Side-chain changes in a nanobody against RsbRD

The target is the RsbT co-antagonist protein RsbRD N-terminal domain-containing protein from Desulfovibrionales.

Target sequence: MELQKFLTDNHHAICAQWAEAIIKTYPEEGAKFFSGSSNQFANPVGHTFRNNVERIYKILLSQADVAECSTDLDGILRIRAVQGFAPSVALSFLPALKEIVRRQLEKAYPAEQPDSMLYDWNTRVDRLTMLGFDLYMNCRELLWKQKANQLYSRTHKLLERANLLKDEEVAG

Starting nanobody, numbered sequentially along the chain: EVQLVESGGGLVQAGESLRLSCAASGSISDFLFVGWYRQPPGKQREGVAAIMLDGRLIYAESVKGRFAISKANAKNTVYLQMNSLRPEDTAVYYCKVIRKISDYWGQGTQVTVSS

Backbone model:
Amino acid sequence: MELQKFLTDNHHAICAQWAEAIIKTYPEEGAKFFSGSSNQFANPVGHTFRNNVERIYKILLSQADVAECSTDLDGILRIRAVQGFAPSVALSFLPALKEIVRRQLEKAYPAEQPDSMLYDWNTRVDRLTMLGFDLYMNCRELLWKQKANQLYSRTHKLLERANLLKDEEVAG
Amino acid sequence: EVQLVESGGGLVQAGESLRLSCAASGSISDFLFVGWYRQPPGKQREGVAAIMLDGRLIYAESVKGRFAISKANAKNTVYLQMNSLRPEDTAVYYCKVIRKISDYWGQGTQVTVSS
């Protein structure tokens, strides 16, 4: 109960740091590109990162199965998959939530032992990380299938152009 | 690199409709964002409508119910259907996409709505 109140009362600060953990995985020009305005038209990708981590955080605070985070988590991870991040980098913001919360607790309650308070929370974040791995791998598999199909189609088109007279002769 | 070519603009009367097209060239449409913006005479560019990577549709309040954004991934084309046009919709309309960490803009197409 005390941890639940802390997480609820500090959700803006924690979610801001959590979104920043995503943004910090980009090189400097990318980090600047996504750090700007919260306006959806001005900064749609940064808006998605901030919005989706807030929705995921709310689900984590509830008694709901972490699988309920799938839509919001997929929204972040599709972006990161299309951008081509290695899985360890693309997913790194998920375990980072454990450190963000631990540091916030230590700052607020320096005399207490945060690790004993955080076991169940950290277990939920670990399950979220495993869900993230599954979602990210599915995104990468779909992209590989799309690239393979595109290569096949492009190669087939080139062969078709090279064999155009053969196709006309067969038809004729 | 992504090249964008808008088309479908023109002169129409208030209450009429136009359909804008934005053809993307070059790479595959793994765009993180596709959107339409407009710049009215003497004003700053403003967002009009967009499609996010997850398929969510976004509209500026001033165009909700009148404009509809869509895309055809097979044709690498984004559309903006503009119905019930008003003189205040007069602007240069721009297509924008985001790929990786960069945005790309088209050259714009003029839409003029006379009363």

All structures and shifts in binding described here are computed predictions, unconfirmed by measurement.

Design 1 makes the changes I101T and D103S in CDR3. Of the two, this variant and the starting nanobody, neither is predicted to be the better binder. Threonine keeps the isoleucine's contacts with target Y26, G30 and F34, losing only E29, while serine meets target F33 as the aspartate does. Both positions seem to tolerate small polar residues. The starting nanobody remains the current lead.

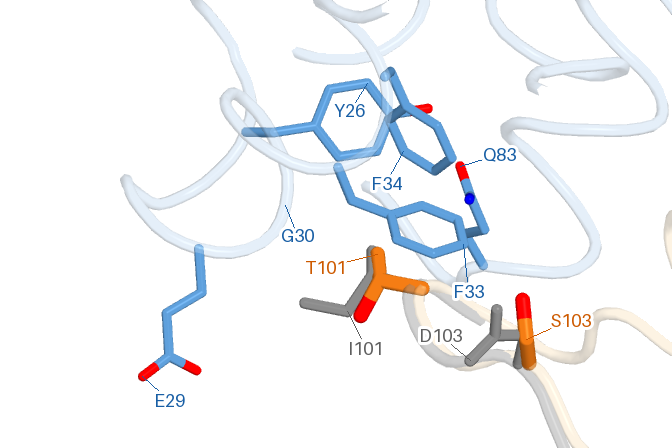
I101T and D103S near target Y26, G30, F33 and F34, with old side chains in gray, new ones in orange and target residues in blue. Here and below, any dashes link polar atoms that lie close in one sampled model; some don't hold up in repeat predictions, and the text doesn't count them.

Design 2 combines I28H in CDR1 with L53E in CDR2. Engineered into the current lead, the pair is predicted to loosen binding. Binder position 28 has no consistent contact before or after. L53 lies against target R78 and I79, and glutamate trades this packing for a salt bridge with R78. An exposed charge pair competes with water and may not repay the lost nonpolar contact.

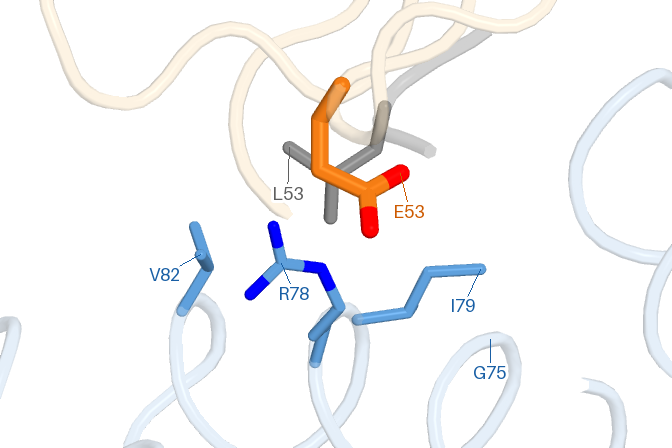
L53E beside target R78, I79 and V82.

Design 3 introduces L32Y in CDR1 together with I101L. The binder bearing them is expected to underperform the current lead. Tyrosine retains the leucine's contacts with target V45, I79, V82 and Q83, all helical residues, and adds a hydrogen bond to Q83. However, the backbone of binder K100 loses its own bond to Q83. Position 101 gives up target Y26 and E29 for F33, and binder D54 reaches target G75. A new hydrogen bond may gain little when an existing one disappears.

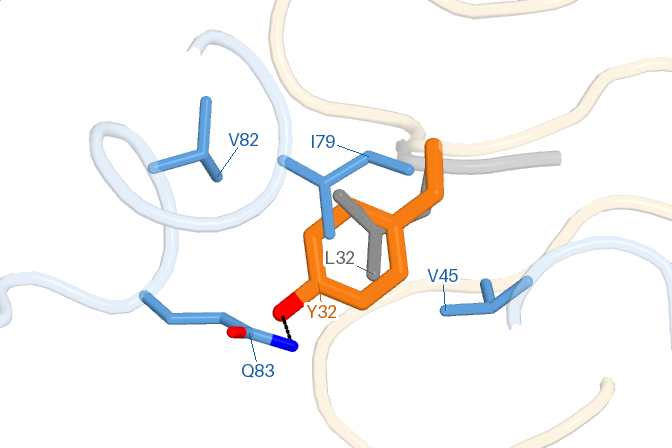
L32Y among target V45, I79, V82 and Q83.

Design 4 pairs L32H with I98Y in CDR3. This variant is predicted to bind the target much worse, and it cannot be placed reliably on the surface. In the current lead, I98 rests against target F33, P44 and V45, so both replaced residues cover largely nonpolar patches. Histidine's polarity, tyrosine's bulk or both could be responsible.

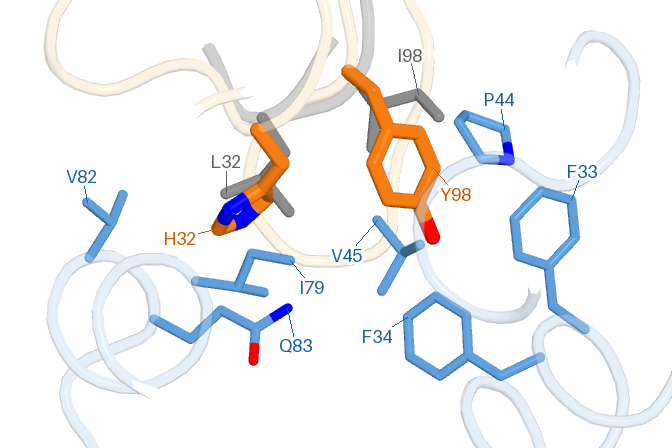
L32H and I98Y with target F33, P44, V45, I79, V82 and Q83.

Design 5 carries I101Q and D103E. Between this variant and the current lead, the prediction favors neither. Glutamine touches target Y26, G30 and F34, just as threonine does in design 1, and glutamate stays against target F33. The isoleucine at binder position 101 apparently offers little that these polar residues cannot. The current lead is kept.

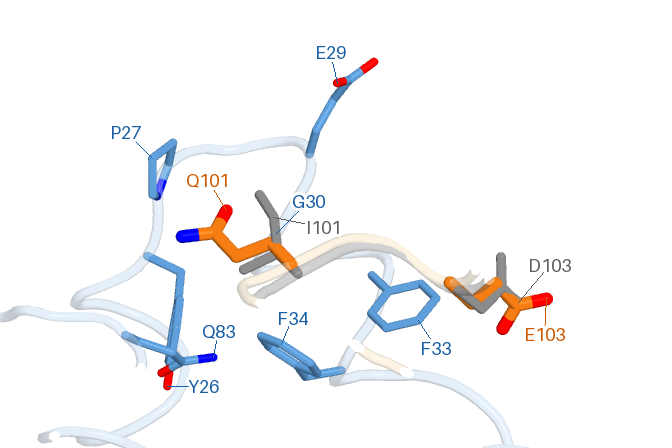
I101Q and D103E near target Y26, E29, G30, F33 and F34.

Design 6 joins I98V to I101T. Built into the current lead, these changes weaken predicted binding. Valine, one carbon shorter than isoleucine, keeps target F33 but no longer reaches P44 or V45, and threonine retains only target G30 and F34. Binder K96 gains a hydrogen bond to the backbone of target F41, while binder K100 loses its bond to Q83. Since I101T is tolerated in design 1, the shortened side chain at 98 is the likelier cause.

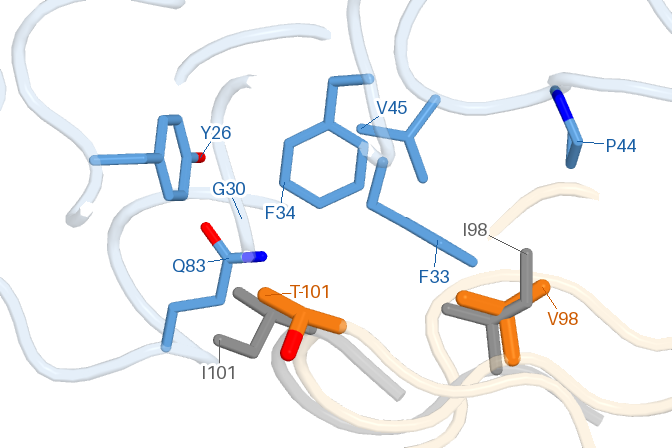
I98V and I101T near target Y26, G30, F33, F34, P44 and V45.

Design 7 combines F33S in CDR1 with L53E. The resulting binder is predicted to fall far short of the current lead, and no dependable complex emerges. Serine removes the ring with which binder F33 covers target P44, a favorable pairing of an aromatic face with proline. L53E accompanies a smaller loss in design 2, which suggests that removing the ring adds to the damage.

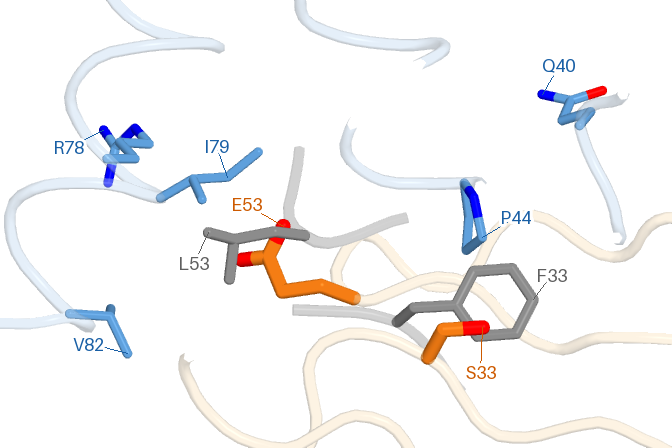
F33S and L53E with target Q40, P44, R78, I79 and V82.

Design 8 makes the changes L53Q and D103F. The variant is expected to bind the target less well. Glutamine leaves target R78 and I79 and touches V82 instead. Phenylalanine meets only target F33, as the aspartate does, and binder I101 loses target G30. The changes cannot be separated, but a polar replacement for L53 again coincides with lost packing.

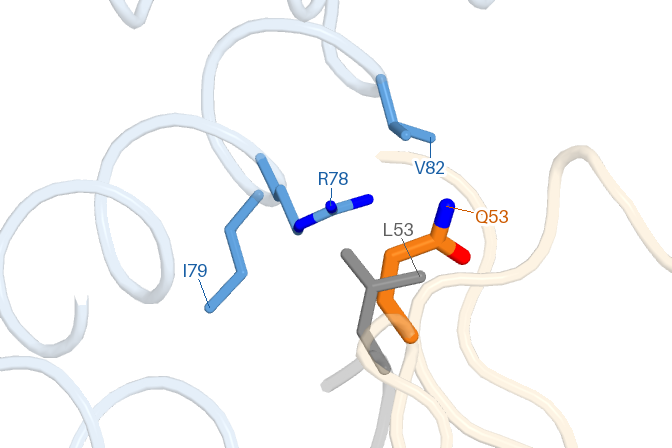
L53Q beside target R78, I79 and V82.

Design 9 pairs L32M with I58A in CDR2. Of this variant and the current lead, the lead is the better predicted binder. Methionine keeps target V45, I79 and Q83 but misses V82. Binder I58 spans the target's loop residues Q40 and F41, whereas alanine reaches only Q40. Binder D54 gains a contact with target G75 and binder R56 a hydrogen bond to target N52, but these apparently cannot offset the thinner hydrophobic packing.

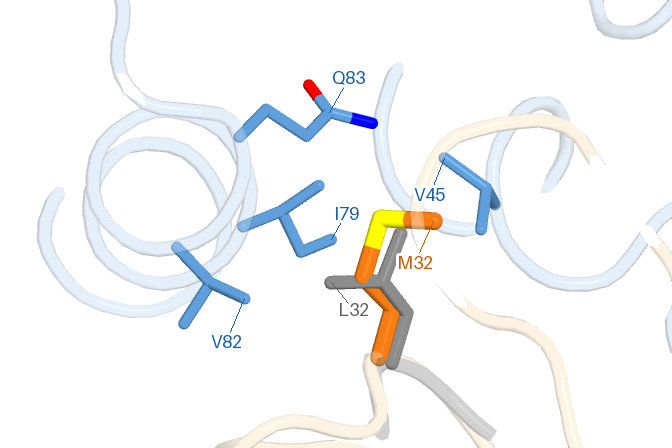
L32M among target V45, I79, V82 and Q83.

Design 10 introduces D30I in CDR1 and R56L in CDR2. Together they are predicted to tighten binding. Binder R56 sits near target R55, and leucine removes this pairing of positive charges while only brushing target Q40. Position 30 grazes target V82 before and after, though now without a charge beside that nonpolar residue. Binder S29 also gains a hydrogen bond to target Q146. Relief of unfavorable charge is a plausible explanation, although neither change is tested alone. Both are carried forward in the new lead.

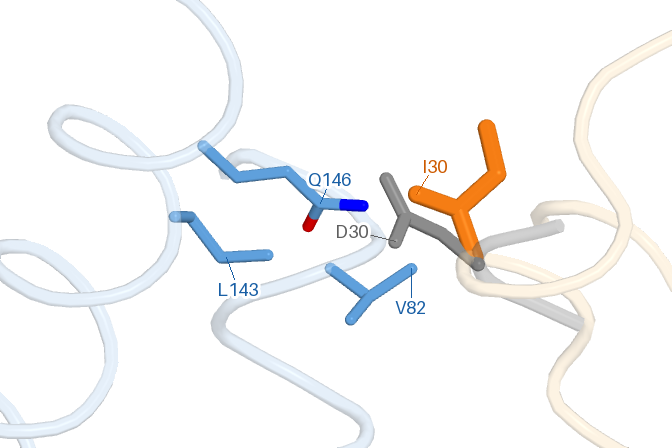
D30I near target V82, L143 and Q146.

Design 11 combines F33P with L53I. The binder bearing them is predicted to perform far below the current lead, with no reliable binding position. Proline removes the aromatic contact with target P44 and constrains the CDR1 backbone. Isoleucine stays hydrophobic but alters the shape that now fits target R78, I79 and V82. As in design 7, a large loss accompanies removal of the ring at binder position 33, though position 53 changes both times too.

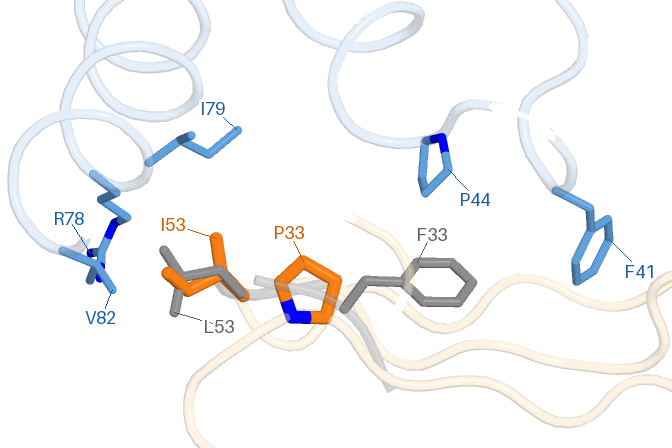
F33P and L53I laid onto the current lead's pose, with target F41, P44, R78, I79 and V82.

Design 12 carries S29T in CDR1 and I58L. This variant is expected to bind the target about as well as the current lead. Leucine preserves the contacts with target Q40 and F41, unlike the alanine of design 9. Threonine loses the serine's hydrogen bond and only skims target Q146 and Q150, so that bond appears dispensable. Neither change is kept.

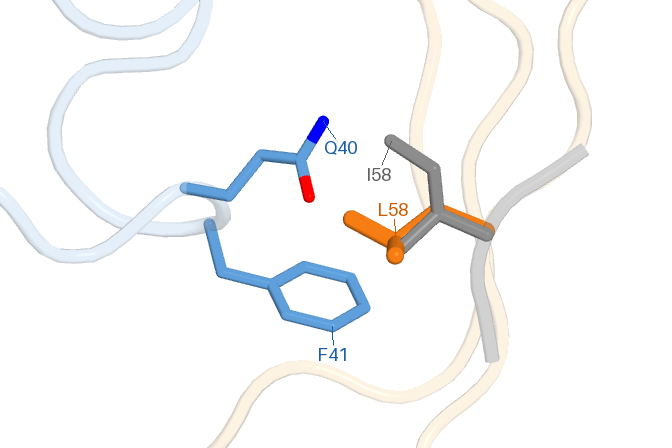
I58L against target Q40 and F41.

Design 13 makes the changes F33W and I101F. Of this variant and the current lead, the variant is predicted to bind better. Tryptophan keeps target P44 and extends to Q40 and F41. Phenylalanine keeps target Y26 and G30, gives up F34, and adds P27, E29, Q83 and F85. Elsewhere, binder M52 shifts from target P44 to T48, binder L32 loses target V45, and binder S29 loses its bond to Q146. The broader coverage by the larger rings probably outweighs these losses, though their separate shares are unknown. This design becomes the current lead.

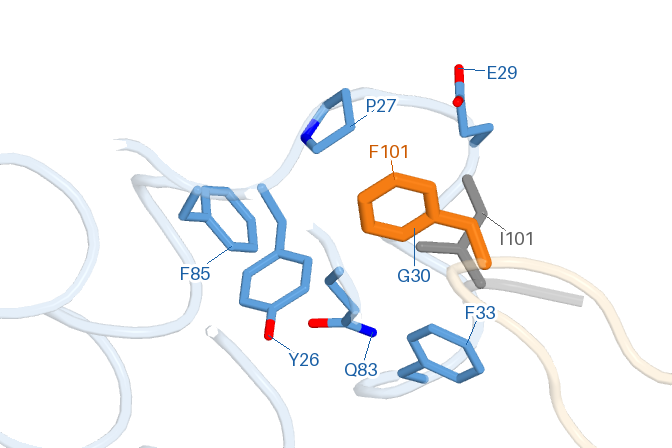
I101F among target Y26, P27, E29, G30, F33, Q83 and F85.

Design 14 pairs L32D with F101V. In the current lead, these changes are predicted to loosen binding severely, leaving no trustworthy model of the complex. Aspartate would bring a charge against target I79 and V82, and valine cannot span the surface that the phenylalanine covers. Because smaller residues at binder position 101 are tolerated in designs 1 and 5, the charge at 32 is the stronger suspect.

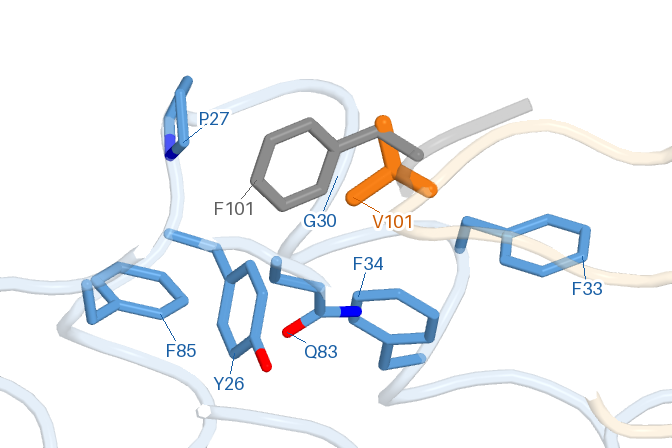
F101V with target Y26, P27, G30, F33, Q83 and F85.

Design 15 combines L32I with Y59D in CDR2. The binder bearing them is predicted to outperform the current lead. Isoleucine touches target I79, V82 and Q83, as the leucine does. Position 59 has only a glancing contact with target F41 in either form, and binder M52 loses target T48. These contacts do not explain the gain. Both changes are kept.

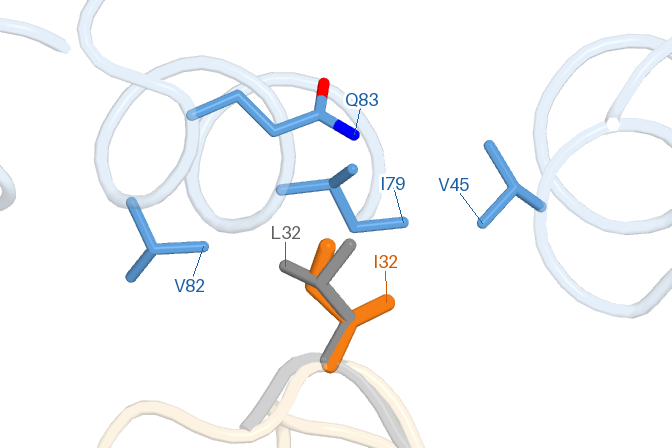
L32I with target V45, I79, V82 and Q83.

Design 15 is the best overall. It carries D30I, L32I, F33W, R56L, Y59D and I101F, has a confidently modelled interface, and is predicted to bind far better than the starting nanobody.

Final sequence: EVQLVESGGGLVQAGESLRLSCAASGSISIFIWVGWYRQPPGKQREGVAAIMLDGLLIDAESVKGRFAISKANAKNTVYLQMNSLRPEDTAVYYCKVIRKFSDYWGQGTQVTVSS

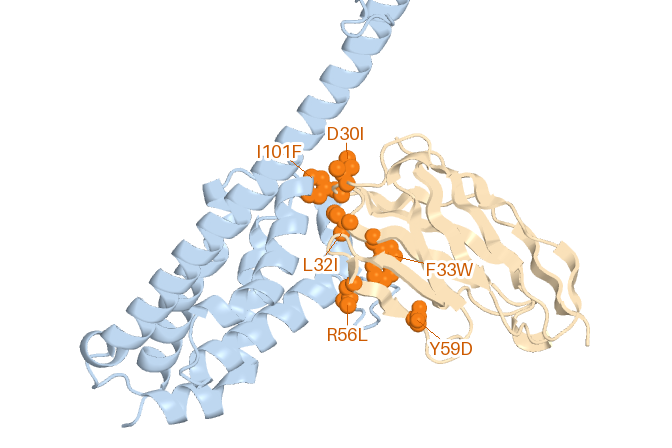
The final complex, with the target in pale blue, the binder in pale orange and side chains that differ from the start as orange spheres.

Against this target, the predictions favor hydrophobic side chains of well-matched shape. Branched aliphatic residues suit the target's helical patch, with isoleucine or leucine at binder position 32 against I79, V82 and Q83, and leucine at 53 against R78 and V82. Isoleucine at binder position 98 covers target F33 and P44, and either isoleucine or leucine at 58 covers target Q40 and F41. Large aromatic residues are favored together at two sites: tryptophan at binder position 33 over target Q40, F41 and P44, and phenylalanine at 101 between target Y26, P27 and F85. Two hydrogen bonds, from residues never varied, accompany this packing: binder framework Y37 to the backbone of target F41, and the backbone of binder K100 to target Q83.

With the caution that every change is made in a pair, the predictions disfavor polar, charged or aromatic residues at binder position 32, polar residues at 53, loss of the ring at 33, and shorter side chains at 58 or 98. A positive charge at 56, near target R55, also seems best avoided. A new salt bridge or hydrogen bond is not predicted to rescue a design that gives up close nonpolar packing.